Scientist: The target is a GNAT family N-acetyltransferase: MEWIFKSFDELTNEELYAVLKLRFEVFVIEQECLEIDPDDKDQKCMHLILEDDGKIIGCARILPPNLSYDEPSIGRIVLDKTYRGKGLGREIVQKCIDFIHNIMKIQKIRISGQAYLLDFYKSFGFVVTKGPYFEDKIPHYQMLLS

The starting antibody Fv, numbered sequentially along each chain, is: VH: QVQLQQSDAELVKPGASVKISCKASGYTDTDYTMHWVKQKPEQGLEWIGYINTEKGKAKYNEKFKGKATLTADKSSSTAYMQLNSLTSEDSAVYFCKMDDPRYWGQGTTLTVSS VL: DIVMTQSQKFMSTSLGNRVSVTCKASQNVEKVLAWFQQKPGQSPKTLIYSASSRVSGVPDRFTGSGSGTDFTLTINNVQSEDLAEYFCQQQATESRTFGGGTKLEIK

In silico complex, binder last:
């Protein structure tokens, strides 16, 4: 498996298409989230891509400070259905945290997490700061890692 | 120290309106949601609605649409709830509560009496 | 609206005992449930959010459990200051319905 960090401008057309397709399959088709998934923030993000034999099977985005929050953020975390239950979701989040801490040199990270994943995010040290609130009728908590 | 300070108790006549305030002191973030909760003796708690204080957008429990109007003044960090067309059924203690789970206001007692 | 039922309106216990307050939802609320404590003459205080997560400063003798429709607040080693009414609230929908409350007395 290959772990790849690319800015938006470094993504090839094929990589961008595959990332958006995977996000569409998970958020829109599987989770029935009816909001437009591309939100014009992707252009300013660092993208984490997980490949297996050239196939993109997971992704996330790292938002810089002052885009969604004063702090950097992590969002659009998806994993191909057939690759779940193997600890890869935890690894995706950890690699994003490590990038923010070690490459961007920023300690604090703020996220909006779906409520059913609260214990998962707490295991990294995230603490609820607000919520719950609703995004596309799905309850979320805002959380901070300090 | 963060504190939610509500306005004093009110005694009003049926048919009147009242406006209850909730000031958030010591909280530096202006982008939060303030919830309002009604408590009648022996009837428990009812959620009225919330307002996002930064955006000024409110949402209401269907039961309280037309009864309650939620507003906020971002510059003073104060949320308001106006209750209209008061009846004896509106006599209760009203609490504000921040979406940060740590913070509740002290309550405002409303008595509607002829 | 989702109805939240706390079947026990009153409970009595002694200092040091373990008690469990139950809450049942009429529909699946996953884990999006909070527990509140209200002492006589005071405003409510949030104890637990997301079924099992304690608010900072809440003693670890308060634990929340459950998911879906059945939830429990457990108080271990009951103290005199635990004399209060306990409410659940589902926060999974915008109606945010409360349970009817359970009054805990210390004999």
């Amino acid at each position: 498996m290959e772990w790849i960090f690319k800015s938006f401008d470094e993504l090839t057309n094929e990589e961008l298409y595959a990332v958006l397709k995977l996000r569409f399959e998970v958020f829109v088709i599987e989770q029935e989230c009816l909001e437009i998934d591309p939100d014009d923030k992707d252009q300013k993000c660092m993208h984490l891509i997980l490949e297996d034999d050239g196939k993109i099977i997971g992704c996330a985005r790292i938002l810089p400070p002052n885009l969604s929050y004063d702090e950097p953020s992590i969002g659009r975390i998806v994993l191909d259905k057939t690759y779940r239950g193997k600890g890869l979701g935890r690894e995706i989040v950890q690699k994003c945290i490590d990038f923010i801490h070690n490459i961007m040199k920023i300690q604090k990270i703020r996220i909006s997490g779906q409520a059913y994943l609260l214990d998962f995010y707490k295991s990294f040290g995230f603490v609820v700061t607000k919520g719950p609130y609703f995004e596309d009728k799905i309850p979320h908590y805002q959380m901070l890692l300090s | 120290q963060v504190q939610l300070q509500q306005s004093d108790a009110e005694l009003v006549k049926p048919g009147a309106s009242v406006k209850i305030s909730c000031k958030a002191s010591g909280y530096t973030d202006t982008d939060y949601t303030m919830h309002w909760v009604k408590q009648k003796p022996e009837q428990g708690l009812e959620w009225i609605g919330y307002i996002n204080t930064e955006k000024g957008k409110a949402k209401y429990n269907e039961k309280f649409k037309g009864k309650a109007t939620l507003t906020a003044d971002k510059s003073s960090s104060t949320a308001y709830m106006q209750l209209n067309s008061l009846t004896s059924e509106d006599s209760a203690v009203y609490f504000c509560k921040m979406d940060d789970p740590r913070y509740w206001g002290q309550g405002t007692t409303l008595t509607v009496s002829s | 609206d989702i109805v939240m039922t706390q079947s026990q309106k009153f409970m009595s216990t002694s200092l040091g005992n373990r008690v469990s307050v139950t809450c049942k939802a009429s529909q699946n609320v996953e884990k999006v449930l909070a527990w509140f404590q209200q002492k006589p003459g005071q405003s409510p205080k949030t104890l637990i959010y997301s079924a099992s997560s304690r608010v900072s400063g809440v003693p670890d003798r308060f634990t929340g459990s459950g998911s879906g429709t059945d939830f429990t607040l457990t108080i271990n080693n009951v103290q005199s200051e635990d004399l209060a009414e306990y409410f659940c609230q589902q926060q999974a929908t915008e109606s945010r319905t409360f349970g009817g409350g359970t009054k805990l007395e210390i004999k």

Colleague: All structures and outcomes here are computed predictions, and none is measured in a lab.

Scientist: What does heavy-chain Asp100Lys do in CDR-H3?

Colleague: It ranks far worse than the start. Asp100 only grazes target Thr129 and Lys130, yet the mutant has no reliable binding pose. A positive charge beside Lys130 may be repelled.

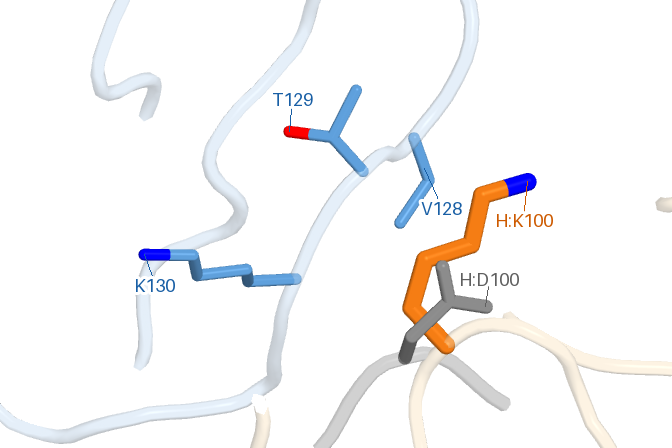
Heavy-chain Asp100Lys near target Thr129 and Lys130, with the old side chain gray, the new one orange and target residues blue. Dashes in these pictures mark polar contacts in a single prediction; the text goes by what most predictions agree on, which may be fewer bonds.

Scientist: And heavy-chain Asp100Leu with light-chain Ser50Leu/Gln91Ile?

Colleague: That is computed to be highly unfavorable. Ser50 in CDR-L2 originally meets target Leu118 and Tyr141, and Gln91 in CDR-L3 meets Pro132. With three polar residues turned hydrophobic, the pose becomes uncertain, and no single mutation can be blamed.

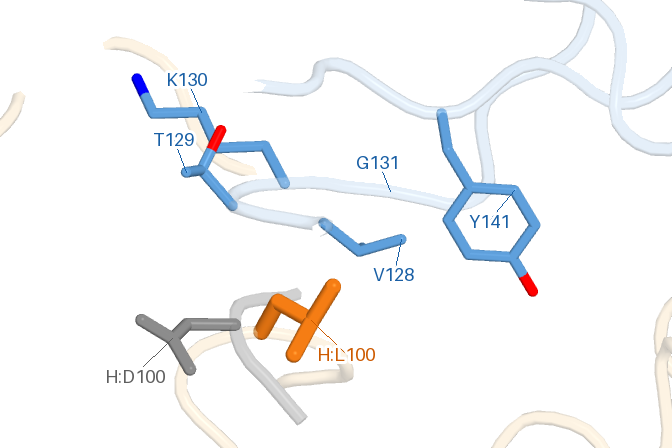
Heavy-chain Asp100Leu near target Thr129, Lys130 and Gly131.

Scientist: What about light-chain Arg96Lys in CDR-L3?

Colleague: It is expected to reduce affinity sharply. Arg96 hydrogen-bonds to the backbone of target Pro132. Lysine keeps the charge but perhaps cannot reproduce that geometry, and no dependable pose emerges.

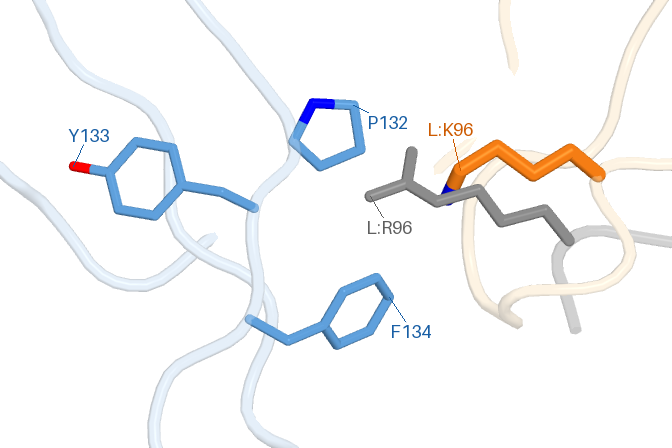
Light-chain Arg96Lys beside target Pro132 and Phe134.

Scientist: Light-chain Val32Ala, in CDR-L1?

Colleague: Far worse in the ranking. Val32 rests against target Pro132 and Pro139. Alanine is probably too small to cover those nonpolar rings, and the placement on the target becomes unreliable.

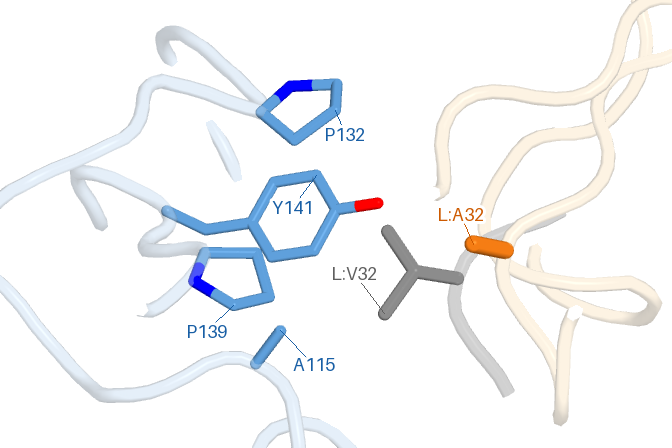
Light-chain Val32Ala with target Pro132 and Pro139.

Scientist: How does light-chain Ala92Tyr fare in CDR-L3?

Colleague: It ranks better and becomes the best design so far. Alanine hardly reaches target Phe134 and Pro139, whereas tyrosine lies against Pro139. Aromatic rings pair well with proline, which may explain the gain.

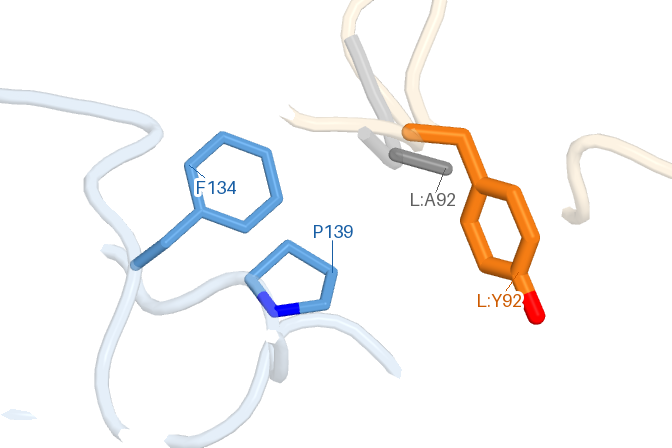
Light-chain Ala92Tyr near target Phe134 and Pro139.

Scientist: Keeping Tyr92, what does heavy-chain Asp99Thr do in CDR-H3?

Colleague: The mutation is computed to be strongly unfavorable. Asp99 leans on target Lys130 and forms a backbone-to-backbone hydrogen bond with Gly131. Threonine merely touches Gly131. It removes a negative charge near the lysine, and its branching may disturb the backbone pairing.

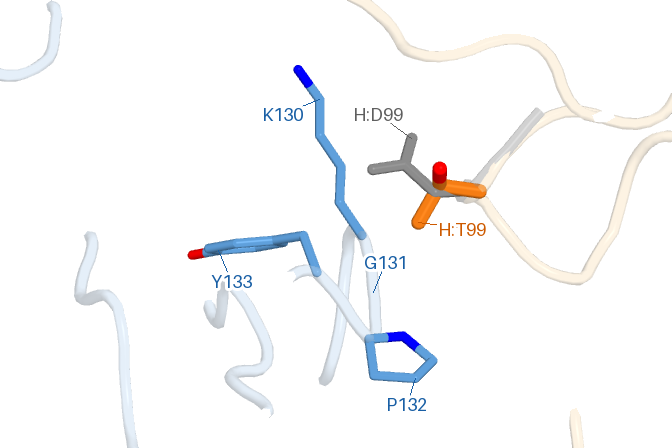
Heavy-chain Asp99Thr beside target Lys130 and Gly131.

Scientist: And light-chain Glu30Gln/Ser50Glu/Glu94Ala?

Colleague: This mutant ranks far below the best design so far. Position 30 in CDR-L1 still just brushes target Tyr116, and position 94 in CDR-L3 still meets Phe134. Glu50 even adds contact with Leu118 and a hydrogen bond to Tyr141. The contacts don't explain the drop.

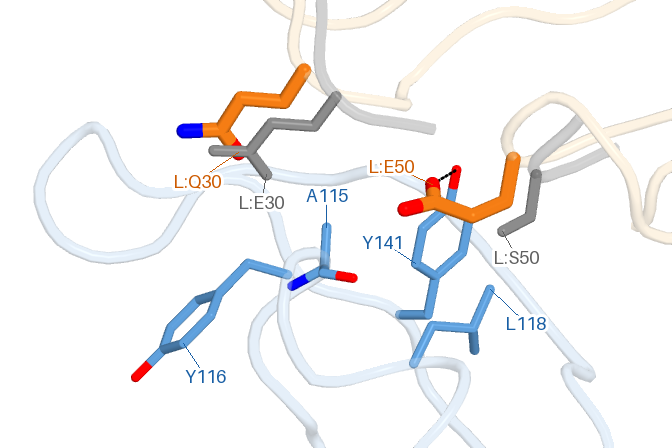
Light-chain Ser50Glu/Glu30Gln near target Tyr116, Leu118 and Tyr141.

Scientist: What about heavy-chain Asp31Phe with light-chain Tyr49Leu/Ser53Gly?

Colleague: Together they are expected to reduce affinity. Phe31 in CDR-H1 keeps the backbone hydrogen bond to target Lys130 and adds contact with Tyr133. Framework Leu49 retains Val128 and reaches Lys130. But Gly53 in CDR-L2 gives up serine's hydrogen bond to Lys122, and light-chain Tyr92 and Glu94 lose their contacts. Those losses may outweigh the gains.

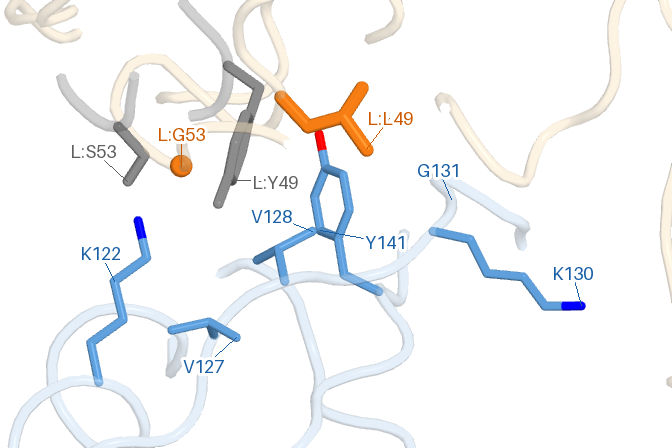
Light-chain Tyr49Leu/Ser53Gly near target Lys122, Val128 and Lys130.

Scientist: Heavy-chain Pro101Tyr, in CDR-H3?

Colleague: It ranks much worse. Proline skims target Thr129 and tyrosine skims Val128, so contacts say little. Proline's rigidity may help shape the loop.

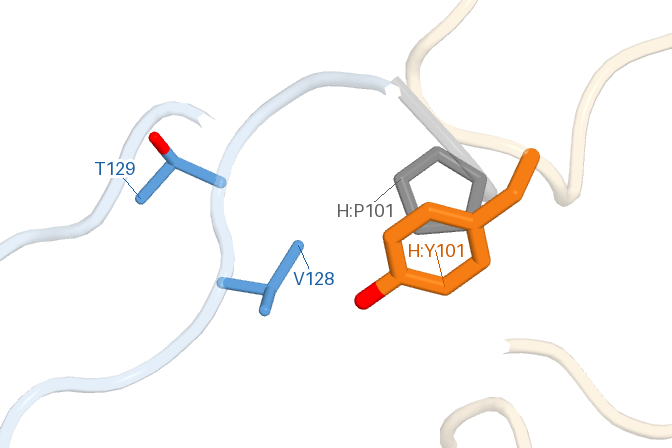
Heavy-chain Pro101Tyr near target Val128 and Thr129.

Scientist: How does heavy-chain Asp99Ser compare?

Colleague: It is computed to be unfavorable, though less so than threonine. Serine preserves the backbone bond to target Gly131 but loses the Lys130 contact. Both replacements suggest that the acid matters, and that keeping the backbone bond limits the damage.

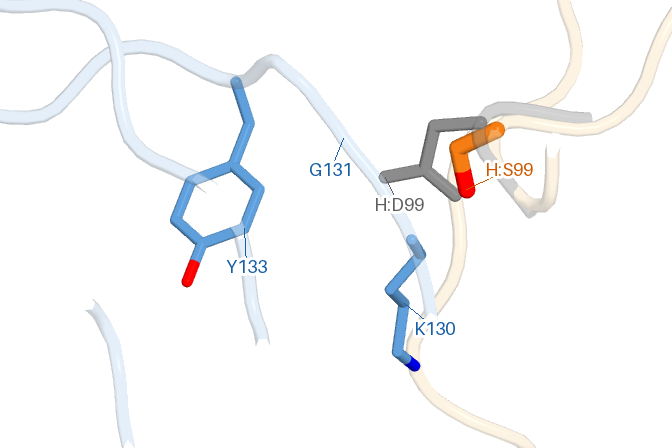
Heavy-chain Asp99Ser beside target Lys130 and Gly131.

Scientist: And heavy-chain Asp99Ser combined with light-chain Glu30Tyr/Gln91Val?

Colleague: A large drop in affinity is expected. No trustworthy pose remains to show what replaces Gln91 against target Pro132, or Glu30 near Tyr116. The light-chain pair seems to add to serine's cost, but their effects can't be separated.

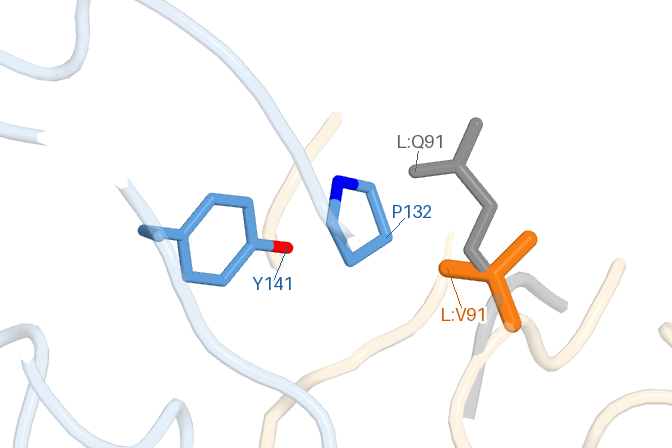
Light-chain Gln91Val near target Pro132 and Tyr141.

Scientist: What does heavy-chain Asp100Glu with light-chain Tyr49Phe/Ser53Lys give?

Colleague: A mutant that ranks worse. The longer Glu100 settles against target Thr129 and Lys130, and Phe49 keeps Val128. Lys53 forms a salt bridge with Asp119, but trades the Lys122 hydrogen bond for contact between like charges. Heavy-chain Arg102 gains a bond to the Gly131 backbone while Asp99 loses its own. Either trade could be costly.

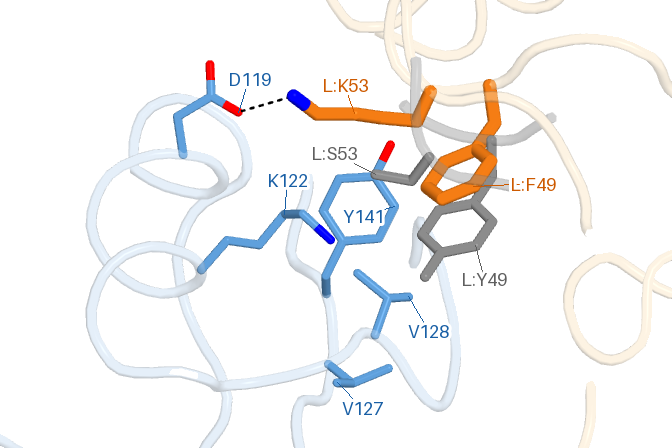
Light-chain Ser53Lys/Tyr49Phe near target Asp119, Lys122 and Val128.

Scientist: What about light-chain Arg96His?

Colleague: It is expected to enhance affinity, and joins Tyr92 in the best design so far. The hydrogen bond to target Pro132 goes, and histidine sits against Phe134 instead. So that bond is dispensable, and the trouble with lysine may be a flexible, charged chain that offers no such ring contact.

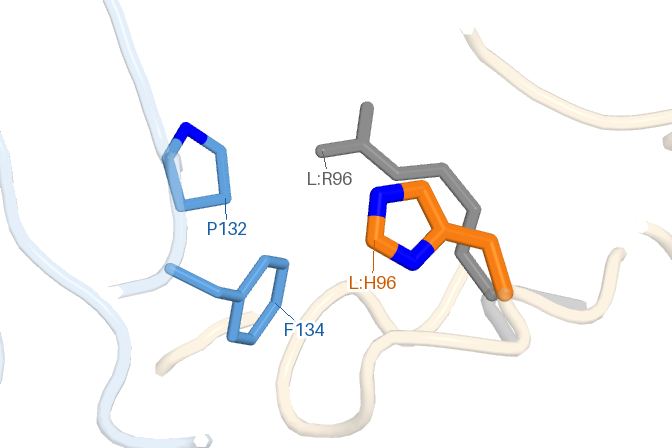
Light-chain Arg96His with target Pro132 and Phe134.

Scientist: From there, heavy-chain Thr33Gln with light-chain Ser53Asp/His96Leu?

Colleague: The combination is computed to be favorable, and all three carry forward. In CDR-H1, where threonine scarcely reaches target Tyr133, Gln33 lies against it and hydrogen-bonds to the Phe134 backbone. Asp53 turns the Lys122 hydrogen bond into a salt bridge and touches Val128. Leu96 keeps a nonpolar contact with Phe134, which heavy-chain Tyr50 now joins, although heavy-chain Asp31 loses its bond to Lys130. The credit belongs to the set.

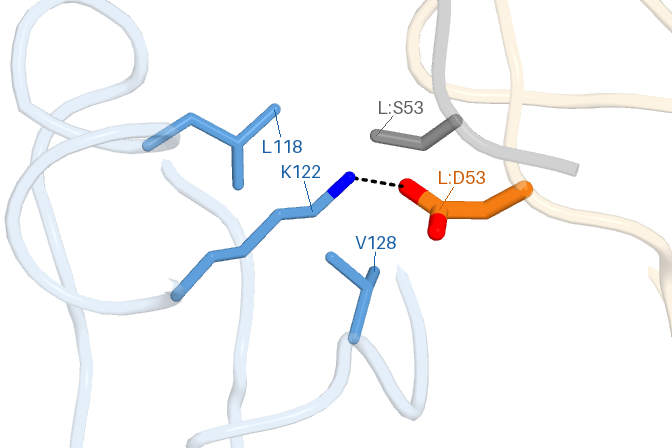
Light-chain Ser53Asp near target Lys122 and Val128.

Scientist: And light-chain Thr93Val in CDR-L3?

Colleague: It ranks about the same, so threonine stays. These similarly shaped residues both make only glancing contact with target Phe134, and the hydroxyl seems to matter little.

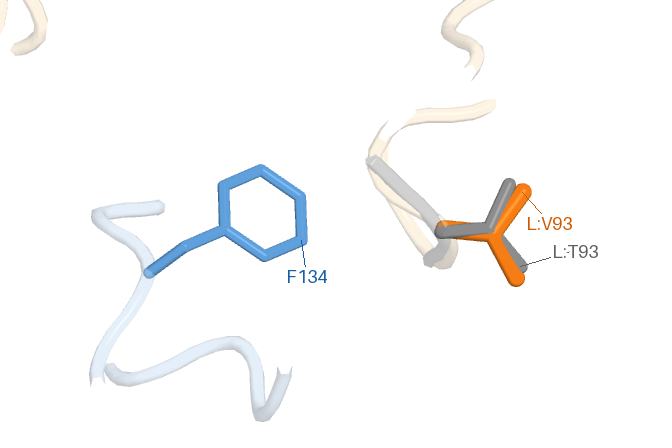
Light-chain Thr93Val near target Phe134.

Scientist: What happens with light-chain Asp53Gly?

Colleague: Affinity is expected to fall steeply. The salt bridge to target Lys122 and the Val128 contact vanish, and light-chain Tyr49 loses its hydrogen bond to the Val128 backbone. Aspartate appears to anchor this region, though glycine may also loosen the loop.

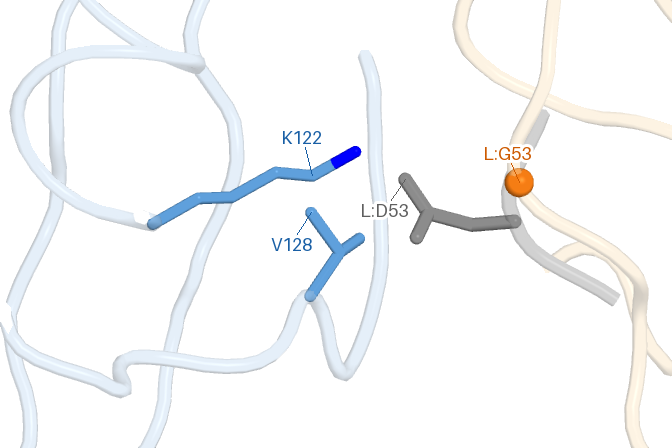
Light-chain Asp53Gly with target Lys122 and Val128.

Scientist: And heavy-chain Gln33Trp?

Colleague: It ranks worse. Tryptophan still meets target Tyr133 but lacks the hydrogen bond to the Phe134 backbone, which heavy-chain Tyr50 picks up. CDR-H3 contacts with Lys130 and Tyr133 also shift. Glutamine's slimmer amide probably fits better than a bulky ring.

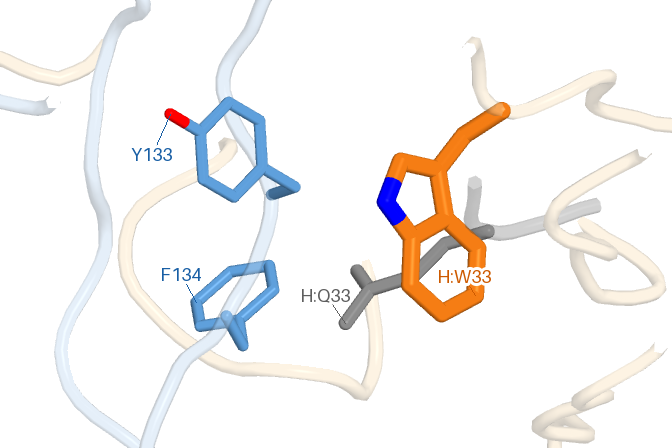
Heavy-chain Gln33Trp beside target Tyr133 and Phe134.

Scientist: Which design is best overall?

Colleague: The one with heavy-chain Thr33Gln and light-chain Ser53Asp/Ala92Tyr/Arg96Leu. It ranks far better than the start and has a confidently predicted interface: VH: QVQLQQSDAELVKPGASVKISCKASGYTDTDYQMHWVKQKPEQGLEWIGYINTEKGKAKYNEKFKGKATLTADKSSSTAYMQLNSLTSEDSAVYFCKMDDPRYWGQGTTLTVSS VL: DIVMTQSQKFMSTSLGNRVSVTCKASQNVEKVLAWFQQKPGQSPKTLIYSASDRVSGVPDRFTGSGSGTDFTLTINNVQSEDLAEYFCQQQYTESLTFGGGTKLEIK

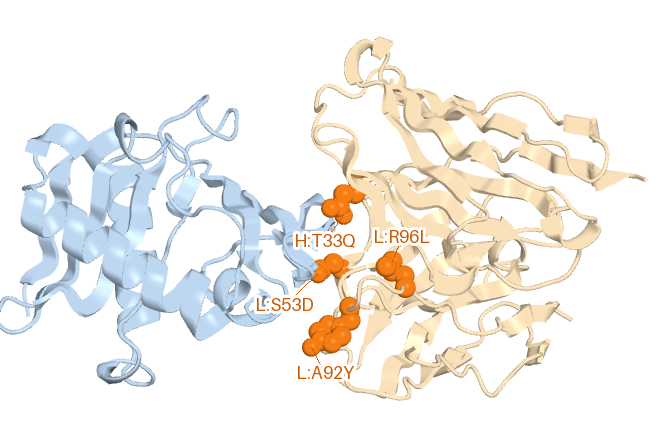
The final complex, with the target pale blue, the binder pale orange and side chains that differ from the start as orange spheres.

Scientist: What does this target want from a binder?

Colleague: The predictions favor complementary charges: heavy-chain Asp29 and Asp99 at target Lys130, light-chain Asp53 at Lys122, and light-chain Lys31 at Asp119 on the same helix as Lys122. They also favor hydrogen bonds to the target's backbone, from heavy-chain Asp99 to Gly131, heavy-chain Gln33 to Phe134, and light-chain Tyr49 to Val128 and Thr129.

Target Pro132, Phe134 and Pro139 suit nonpolar cover, such as light-chain Val32 and histidine or leucine at 96. Tyrosine is favored at light-chain 92, although its Pro139 contact is not evident in the final model.

The predictions argue against lysine at heavy-chain 100 or light-chain 96, shrinking light-chain Val32, glycine at light-chain 53, tryptophan at heavy-chain 33, and replacing heavy-chain Asp99 or Pro101. Added contacts alone do not ensure a better predicted affinity.